A lysine on one helix of the target, an alanine--tRNA ligase from Candidatus Bathyarchaeota, sits among acidic side chains of the starting nanobody. The structures here are models, and every effect on binding is a prediction drawn from them, not a measurement.

Target sequence: MIQTANEAIKQNESTVTIFFGSNKKIANIVVMAGNTAVKKGVNAVEIVKKVAPIIGGGGGGKINFAQGGGPKPQNLQEAIRKAKELIKIQLEK

Starting nanobody: QVQLVESGGGSVQAGGSLRLSCAASGTTIRTLDIGWFRQAPGKEREGVAALEPSFNIMYYADSVKGRFTVSLDNAKNTVYLQMNSLKPEDTALYYCAAVEETDYESIEPKDFDYWGQGTQVTVSA

A model of the two together, with the target as the first chain:
């Protein structure tokens, strides 16, 4: 249950957290960013919108929380690598 | 030479908790990307959680979301995996793994260069 997992995750102000999963049919990715990470330039919805197409789908959310999913679970690791790259680019600005 | 040693495994009833440790030597652990992987009998090794300390990025598989937490103790050069609300399906050999350098890693075993020996976690119903 997405709600339970979100409630259990401690928000670290400077932390960006990626949740990922897949089954035989679909993959999903969630990006969460603490308030300090957002102030440093992290934008979770921008990341998800760029990586969700990699898994064949779409996504959305807010600057500090976004989720996406799609029917190409074989591409999940590529999407994770791209999300990491984008987070680092955002933080280095 | 980087070496990783896991500890903290054991047997616990479902609903219980364990904390795994991954102590590093030969380097400063915060300069590495660190991942926790697990392998149940007859299954492939899978990524469970990871930490990239330089950018404060954390990764969790959905299967452990909300139950497992990764953390770092710089003074002890150690990464922890706190495992709460354990289920029988969490039974596996748990490995700590690490890699220097950074732009290409994901949560796949092939992306990690250094591996511990593994520590067994057994969760009974």
């Amino acid at each position: 249950m997405i709600q339970t997992a979100n409630e259990a995750i401690k928000q670290n102000e400077s932390t960006v957290t990626i949740f990922f999963g897949s089954n035989k049919k679909i993959a999903n990715i969630v990006v969460m960013a603490g308030n300090t990470a957002v102030k440093k330039g992290v934008n979770a919805v921008e990341i998800v919108k760029k990586v969700a197409p990699i898994i064949g789908g779409g996504g959305g959310g807010k600057i500090n929380f976004a989720q996406g999913g799609g029917p190409k679970p074989q591409n999940l690791q590529e999407a994770i690598r791209k999300a990491k790259e984008l987070i680092k680019i955002q933080l280095e600005k | 030479q980087v070496q990783l040693v896991e500890s903290g495994g054991g047997s616990v009833q479902a609903g219980g908790s364990l904390r795994l440790s991954c102590a590093a030597s030969g380097t400063t652990i915060r300069t590495l990307d660190i991942g926790w992987f697990r392998q149940a009998p007859g299954k492939e090794r899978e990524g469970v959680a990871a930490l990239e300390p330089s950018f404060n990025i954390m990764y969790y598989a959905d299967s452990v979301k909300g139950r497992f937490t990764v953390s770092l103790d710089n003074a002890k050069n150690t990464v922890y995996l706190q495992m709460n609300s354990l289920k029988p399906e969490d039974t596996a050999l748990y490995y700590c793994a690490a890699v220097e350098e950074t732009d290409y890693e994901s949560i796949e075993p092939k992306d990690f260069d250094y591996w511990g020996q593994g520590t067994q976690v057994t969760v009974s119903a």

Numbering runs sequentially along each chain, without an antibody scheme. The lysine is target K84, and it forms salt bridges with binder D33, E52 and E105. Nearby, the binder's CDR2 and adjoining framework pair backbone to backbone with a target strand at V16, I18 and F20. Each variant is built on, and compared with, the best design so far, called the template.

## I107V

Binder I107, in CDR3, rests against target F20 and makes a backbone hydrogen bond to Q77. The swap to valine is expected to help, and it enters the template. Valine keeps both interactions with one carbon fewer, so the contacts do not explain the gain.

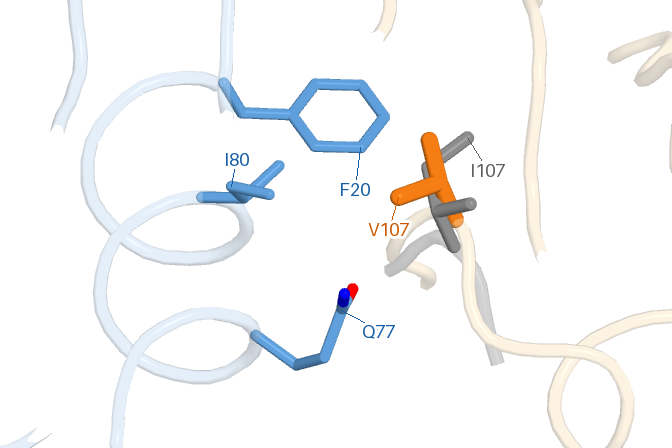
I107V beside target F20, Q77 and I80, with the old side chain gray, the new one orange and target residues blue. Here and below, any dashes link polar atoms that lie close in one sampled model; the text counts only contacts that most of the models share.

## S106G

Neighboring S106 lies against target Q77 and R81, hydrogen bonding to both. Glycine here is computed to be favorable and is carried forward. It only grazes Q77, I80 and R81. Perhaps the serine's bonds were worth little, or glycine's flexible backbone lets the loop settle more comfortably.

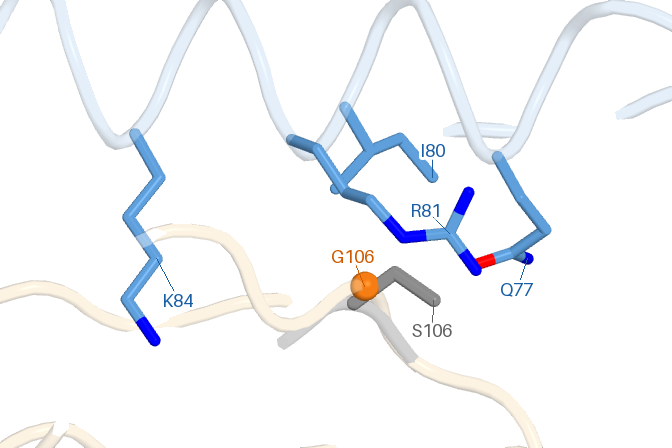
S106G with target Q77, I80, R81 and K84.

## I57M

In CDR2, I57 contacts target I87. With methionine, predicted binding is essentially unchanged, so isoleucine stays. The longer chain reaches K84 as well as I87, but the extra contact apparently adds little.

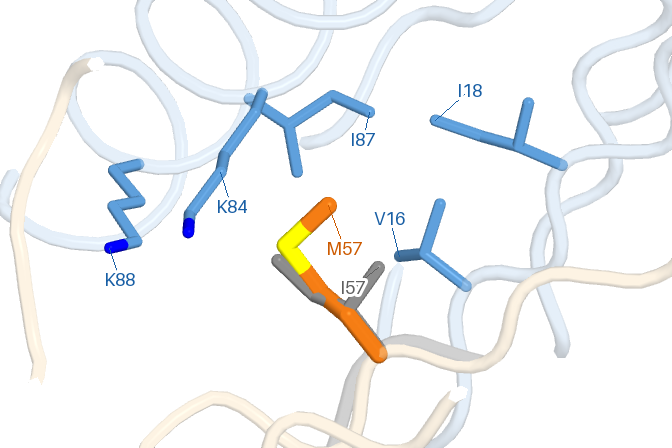
I57M near target I18, K84 and I87.

## F55N/N56H/I57S

These swaps cover consecutive CDR2 residues: F55 leans on target K88 and L91, N56 pairs with the backbone of V16, and I57 meets I87. The variant is expected to be a much weaker binder and is dropped. Modelling finds no reliable placement for it. Losing hydrophobic side chains beside the strand pairing may be responsible, though no single swap can be blamed.

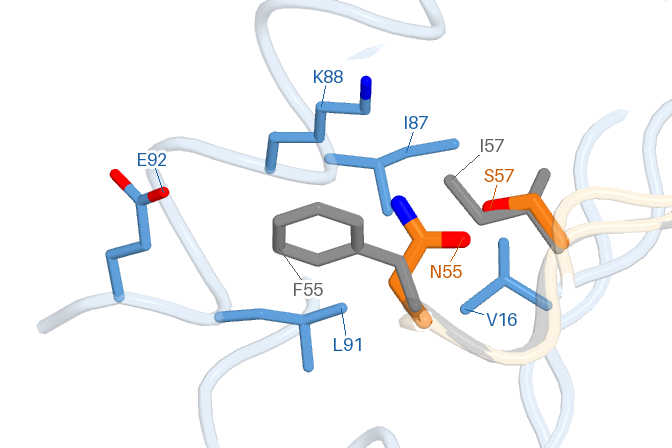
F55N/I57S laid onto the template's pose, near target V16, I87, K88 and L91.

## L51F/Y59R/K110N

In CDR2, L51 touches target I9 and Y59 covers I18 and I80, while K110 in CDR3 sits near the like-charged R81. Together the swaps are expected to hurt badly, and the template stands. No dependable complex emerges. Placing a charged arginine against two isoleucines is a plausible cause, but the other swaps could contribute.

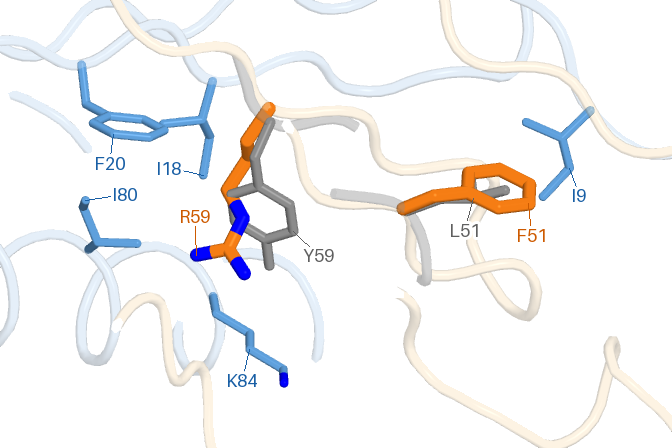
Y59R/L51F overlaid on the template's pose, with target I9, I18, F20 and I80.

## V107L

Binder V107 contacts target F20, with its backbone bonded to Q77. Leucine is computed to be neutral, and valine remains. It preserves those interactions and adds I80. Since leucine is as large as the original isoleucine, size alone cannot account for valine's earlier gain.

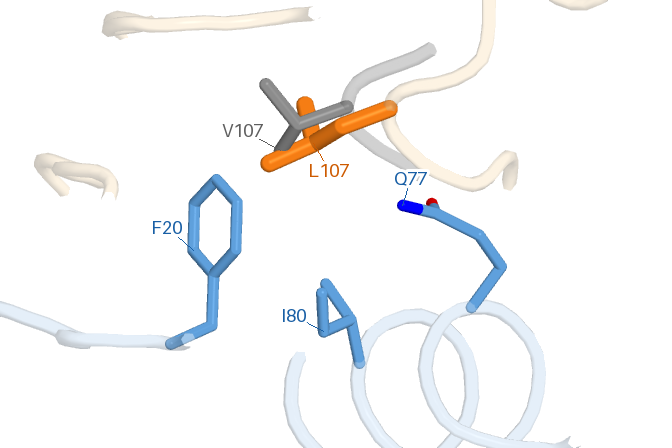
V107L next to target F20, Q77 and I80.

## D33A/F55W/G106N

D33, in CDR1, forms a salt bridge with target K84, F55 lies on K88 and L91, and G106 skims Q77, I80 and R81. This combination is computed to be strongly unfavorable and is set aside. Its position on the target is uncertain. Alanine cannot make the salt bridge, and the other swaps add bulk, so several causes are possible.

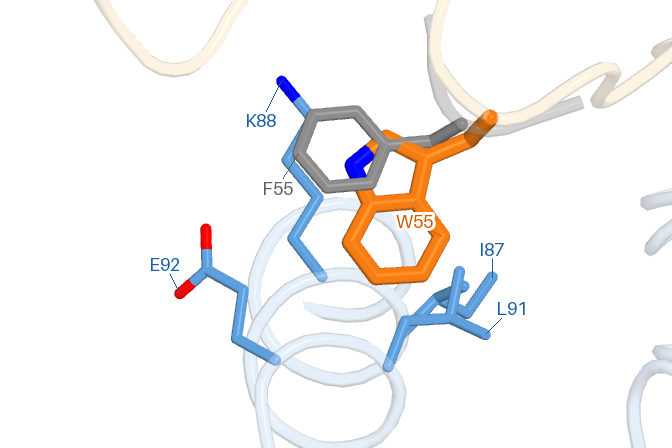
F55W superimposed on the template's pose, near target I87, K88 and L91.

## D33T

Here the only swap is at D33, the CDR1 partner of target K84. Threonine is expected to hurt greatly, so aspartate stays. The variant has no convincing docked arrangement. A neutral hydroxyl is apparently a poor substitute for a carboxylate facing this lysine, which suggests that the salt bridge anchors the interface.

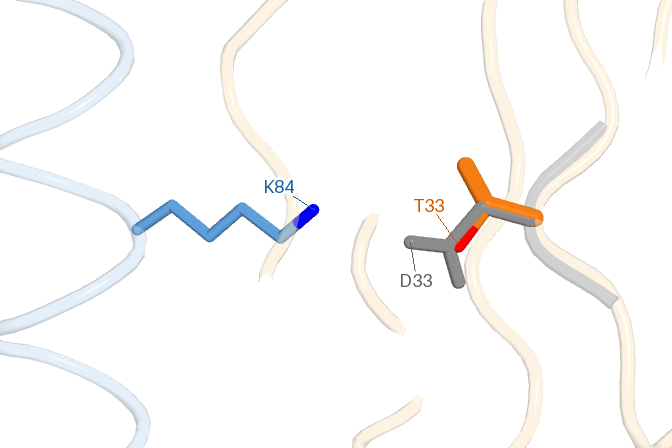
D33T placed on the template's pose, opposite target K84.

## F55L

The ring of binder F55 sits against target K88 and L91. The leucine variant is expected to be a stronger binder and becomes the template. L55 contacts K84 and K88, while binder E52 loses its salt bridge to K88. A less bulky side chain may fit better beside these long lysines.

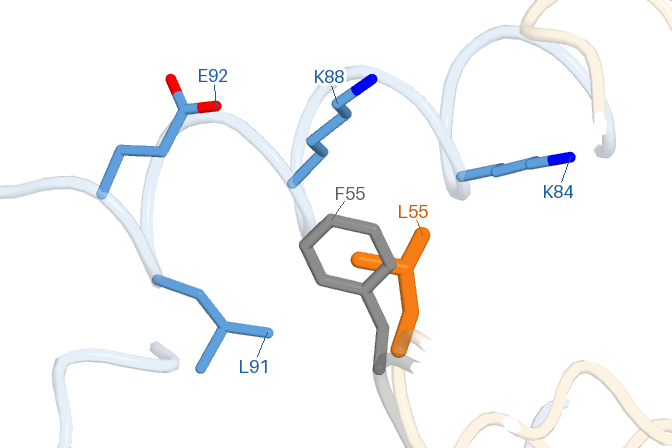
F55L among target K84, K88 and L91.

## E52D/T102D/E105T

All these positions face target K84. E52 in CDR2 and E105 in CDR3 press against it and form salt bridges, and T102 offers a backbone hydrogen bond. The set is computed to be favorable and joins the template. D52 retains the salt bridge, D102 retains the backbone bond, and T105 hydrogen bonds to K84. With net charge unchanged, shorter or better placed partners may suit the lysine, but the credit belongs to the group.

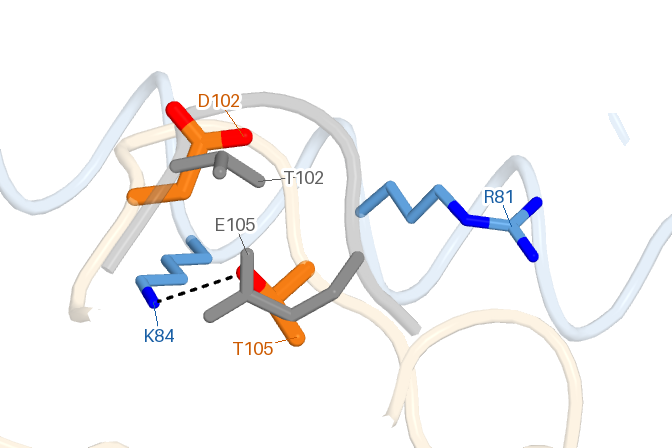
E105T/T102D beside target R81 and K84.

## I57L

In this template, I57 touches target I18, K84 and I87. Leucine is expected to make no real difference and is not adopted. It adds V16 to those contacts, and binder L55 now reaches L91. As with methionine, the site seems to accept another hydrophobic shape without rewarding it.

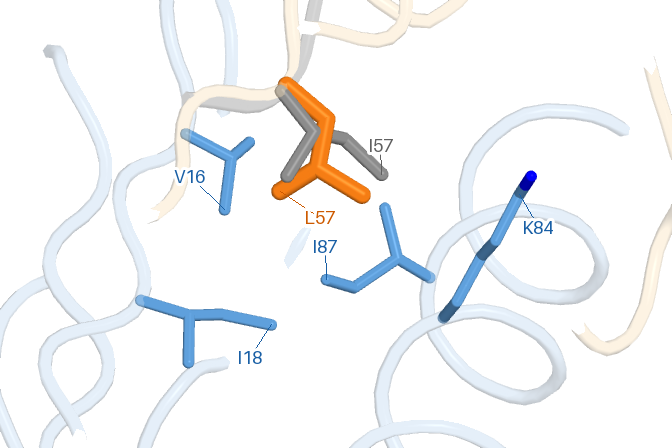
I57L with target V16, I18, K84 and I87.

## K110S

Binder K110 holds its positive charge close to target R81. Predicted binding stays about level with serine, so the template keeps lysine. S110 only brushes R81, and binder D103 gains a backbone hydrogen bond with E85. The repulsion was probably mild, perhaps because binder E108 and D111 offer R81 opposite charges.

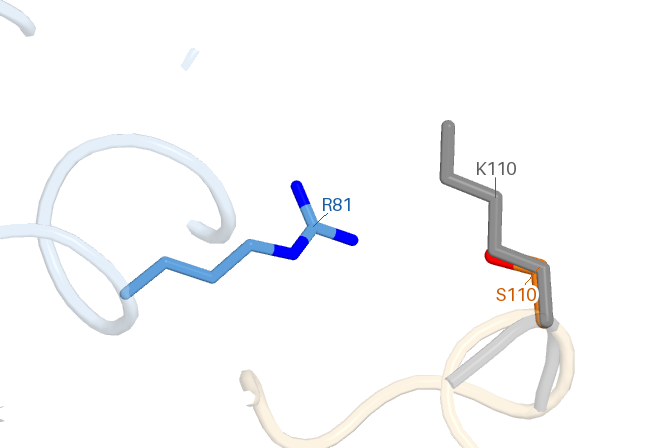
K110S near target R81.

## L55S

L55 lies along target K84 and K88. The serine variant is expected to bind about as well, and leucine is retained. S55 touches K88, binder N56 gains hydrogen bonds to target N12 and T15, and D52 settles against K84, while I57 loses I18 and K84. These shifts may cancel out. Position 55 appears not to need a hydrophobic side chain.

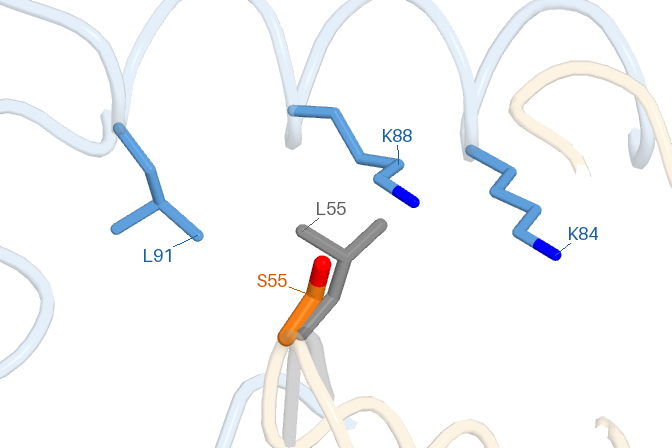
L55S alongside target K84, K88 and L91.

## D33T/L55I/G106P

In the template, D33 pairs with target K84, L55 contacts K84 and K88, and G106 lightly meets Q77, I80 and R81. The result is expected to be a far weaker binder and is discarded. T33 makes no consistent target contact, I55 touches K88, and P106 touches I80. In CDR3, T105 gains Q77, but D103 loses its packing against K88 and Y104 against R81 and E85. D33T was very unfavorable alone and could explain the loss, leaving the other swaps' effects unresolved.

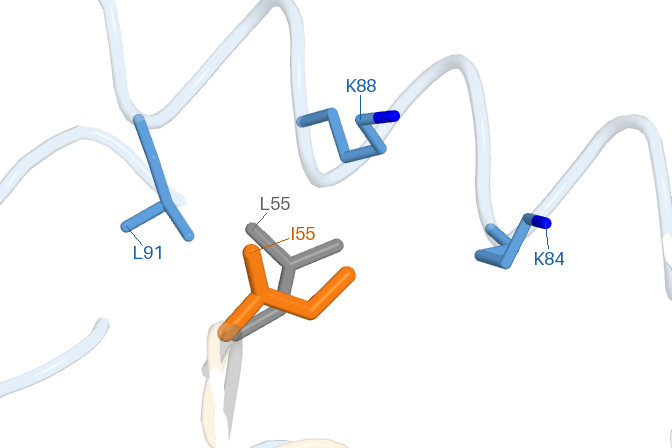
L55I near target K84, K88 and L91.

## D103Y

D103, in CDR3, rests on target K88 and forms a salt bridge with it. Tyrosine is computed to be neither better nor worse, so aspartate stays. The ring still contacts K88, without the charge pairing. Around K84, binder E101 gains a salt bridge and D52 packs closer, while D102 and T105 lose their hydrogen bonds. The bridge to K88 seems dispensable, possibly because this rearrangement compensates.

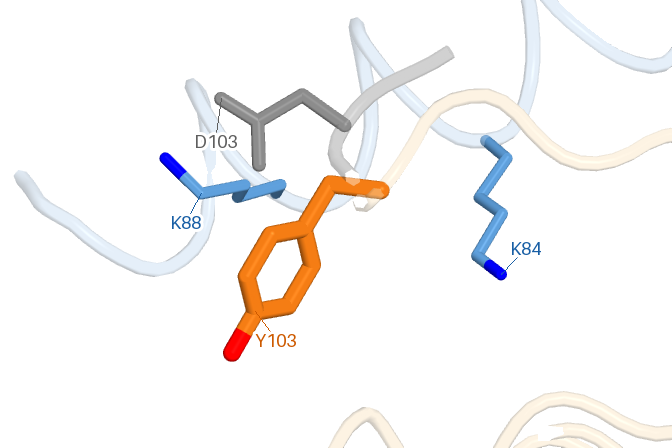
D103Y with target K84 and K88.

## D33G/I57R/D111L

D33 and the CDR3 residue D111 form salt bridges with target K84 and R81 respectively, and I57 contacts I18, K84 and I87. These swaps are expected to hurt severely and are not kept. No trustworthy binding position is found. Removing acids and adding arginine beside a positively charged helix probably works against binding, although the individual effects cannot be separated.

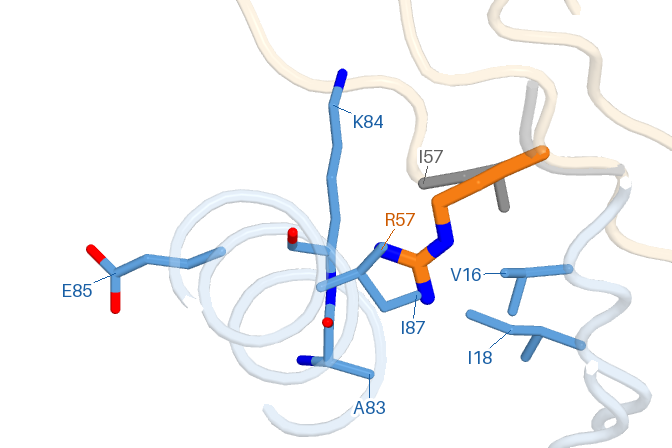
I57R laid onto the template's pose, near target I18, K84 and I87.

## What the predictions favor

The best design carries E52D/F55L/T102D/E105T/S106G/I107V. It is expected to be a much stronger binder than the start, and its interface is modelled with confidence.

Final sequence: QVQLVESGGGSVQAGGSLRLSCAASGTTIRTLDIGWFRQAPGKEREGVAALDPSLNIMYYADSVKGRFTVSLDNAKNTVYLQMNSLKPEDTALYYCAAVEEDDYTGVEPKDFDYWGQGTQVTVSA

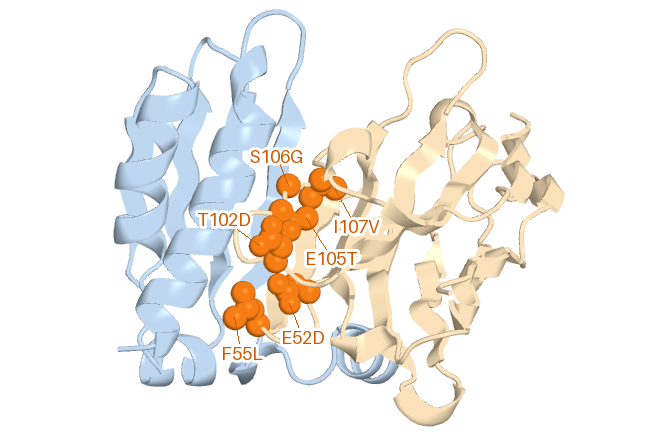
The whole final complex, with the target pale blue, the binder pale orange and side chains that differ from the start as orange spheres.

Above all, the predictions favor acidic and polar partners for target K84. Binder D33 has the clearest support, with D52, the backbone of D102 and T105 completing the arrangement. Along the same helix, E108 and D111 pair with target R81, and Y104 meets E78, R81 and E85.

The other main support is backbone pairing of binder N56, M58, Y60 and D62 with the target strand from V16 to F20, with Y59 covering I18 and I80. It is present in both the starting and final designs, though no swap tests it alone.

Elsewhere, the predictions favor leucine or serine over phenylalanine at binder position 55, glycine over serine at 106, and valine or leucine against target F20 at 107. Isoleucine, leucine and methionine all suit 57, and positions 103 and 110 tolerate the neutral residues tried. The main thing to avoid is replacing D33, since every variant that does so is computed to be far worse. Polar or positive residues at 57 and 59 also deserve caution, although that evidence comes only from combined swaps.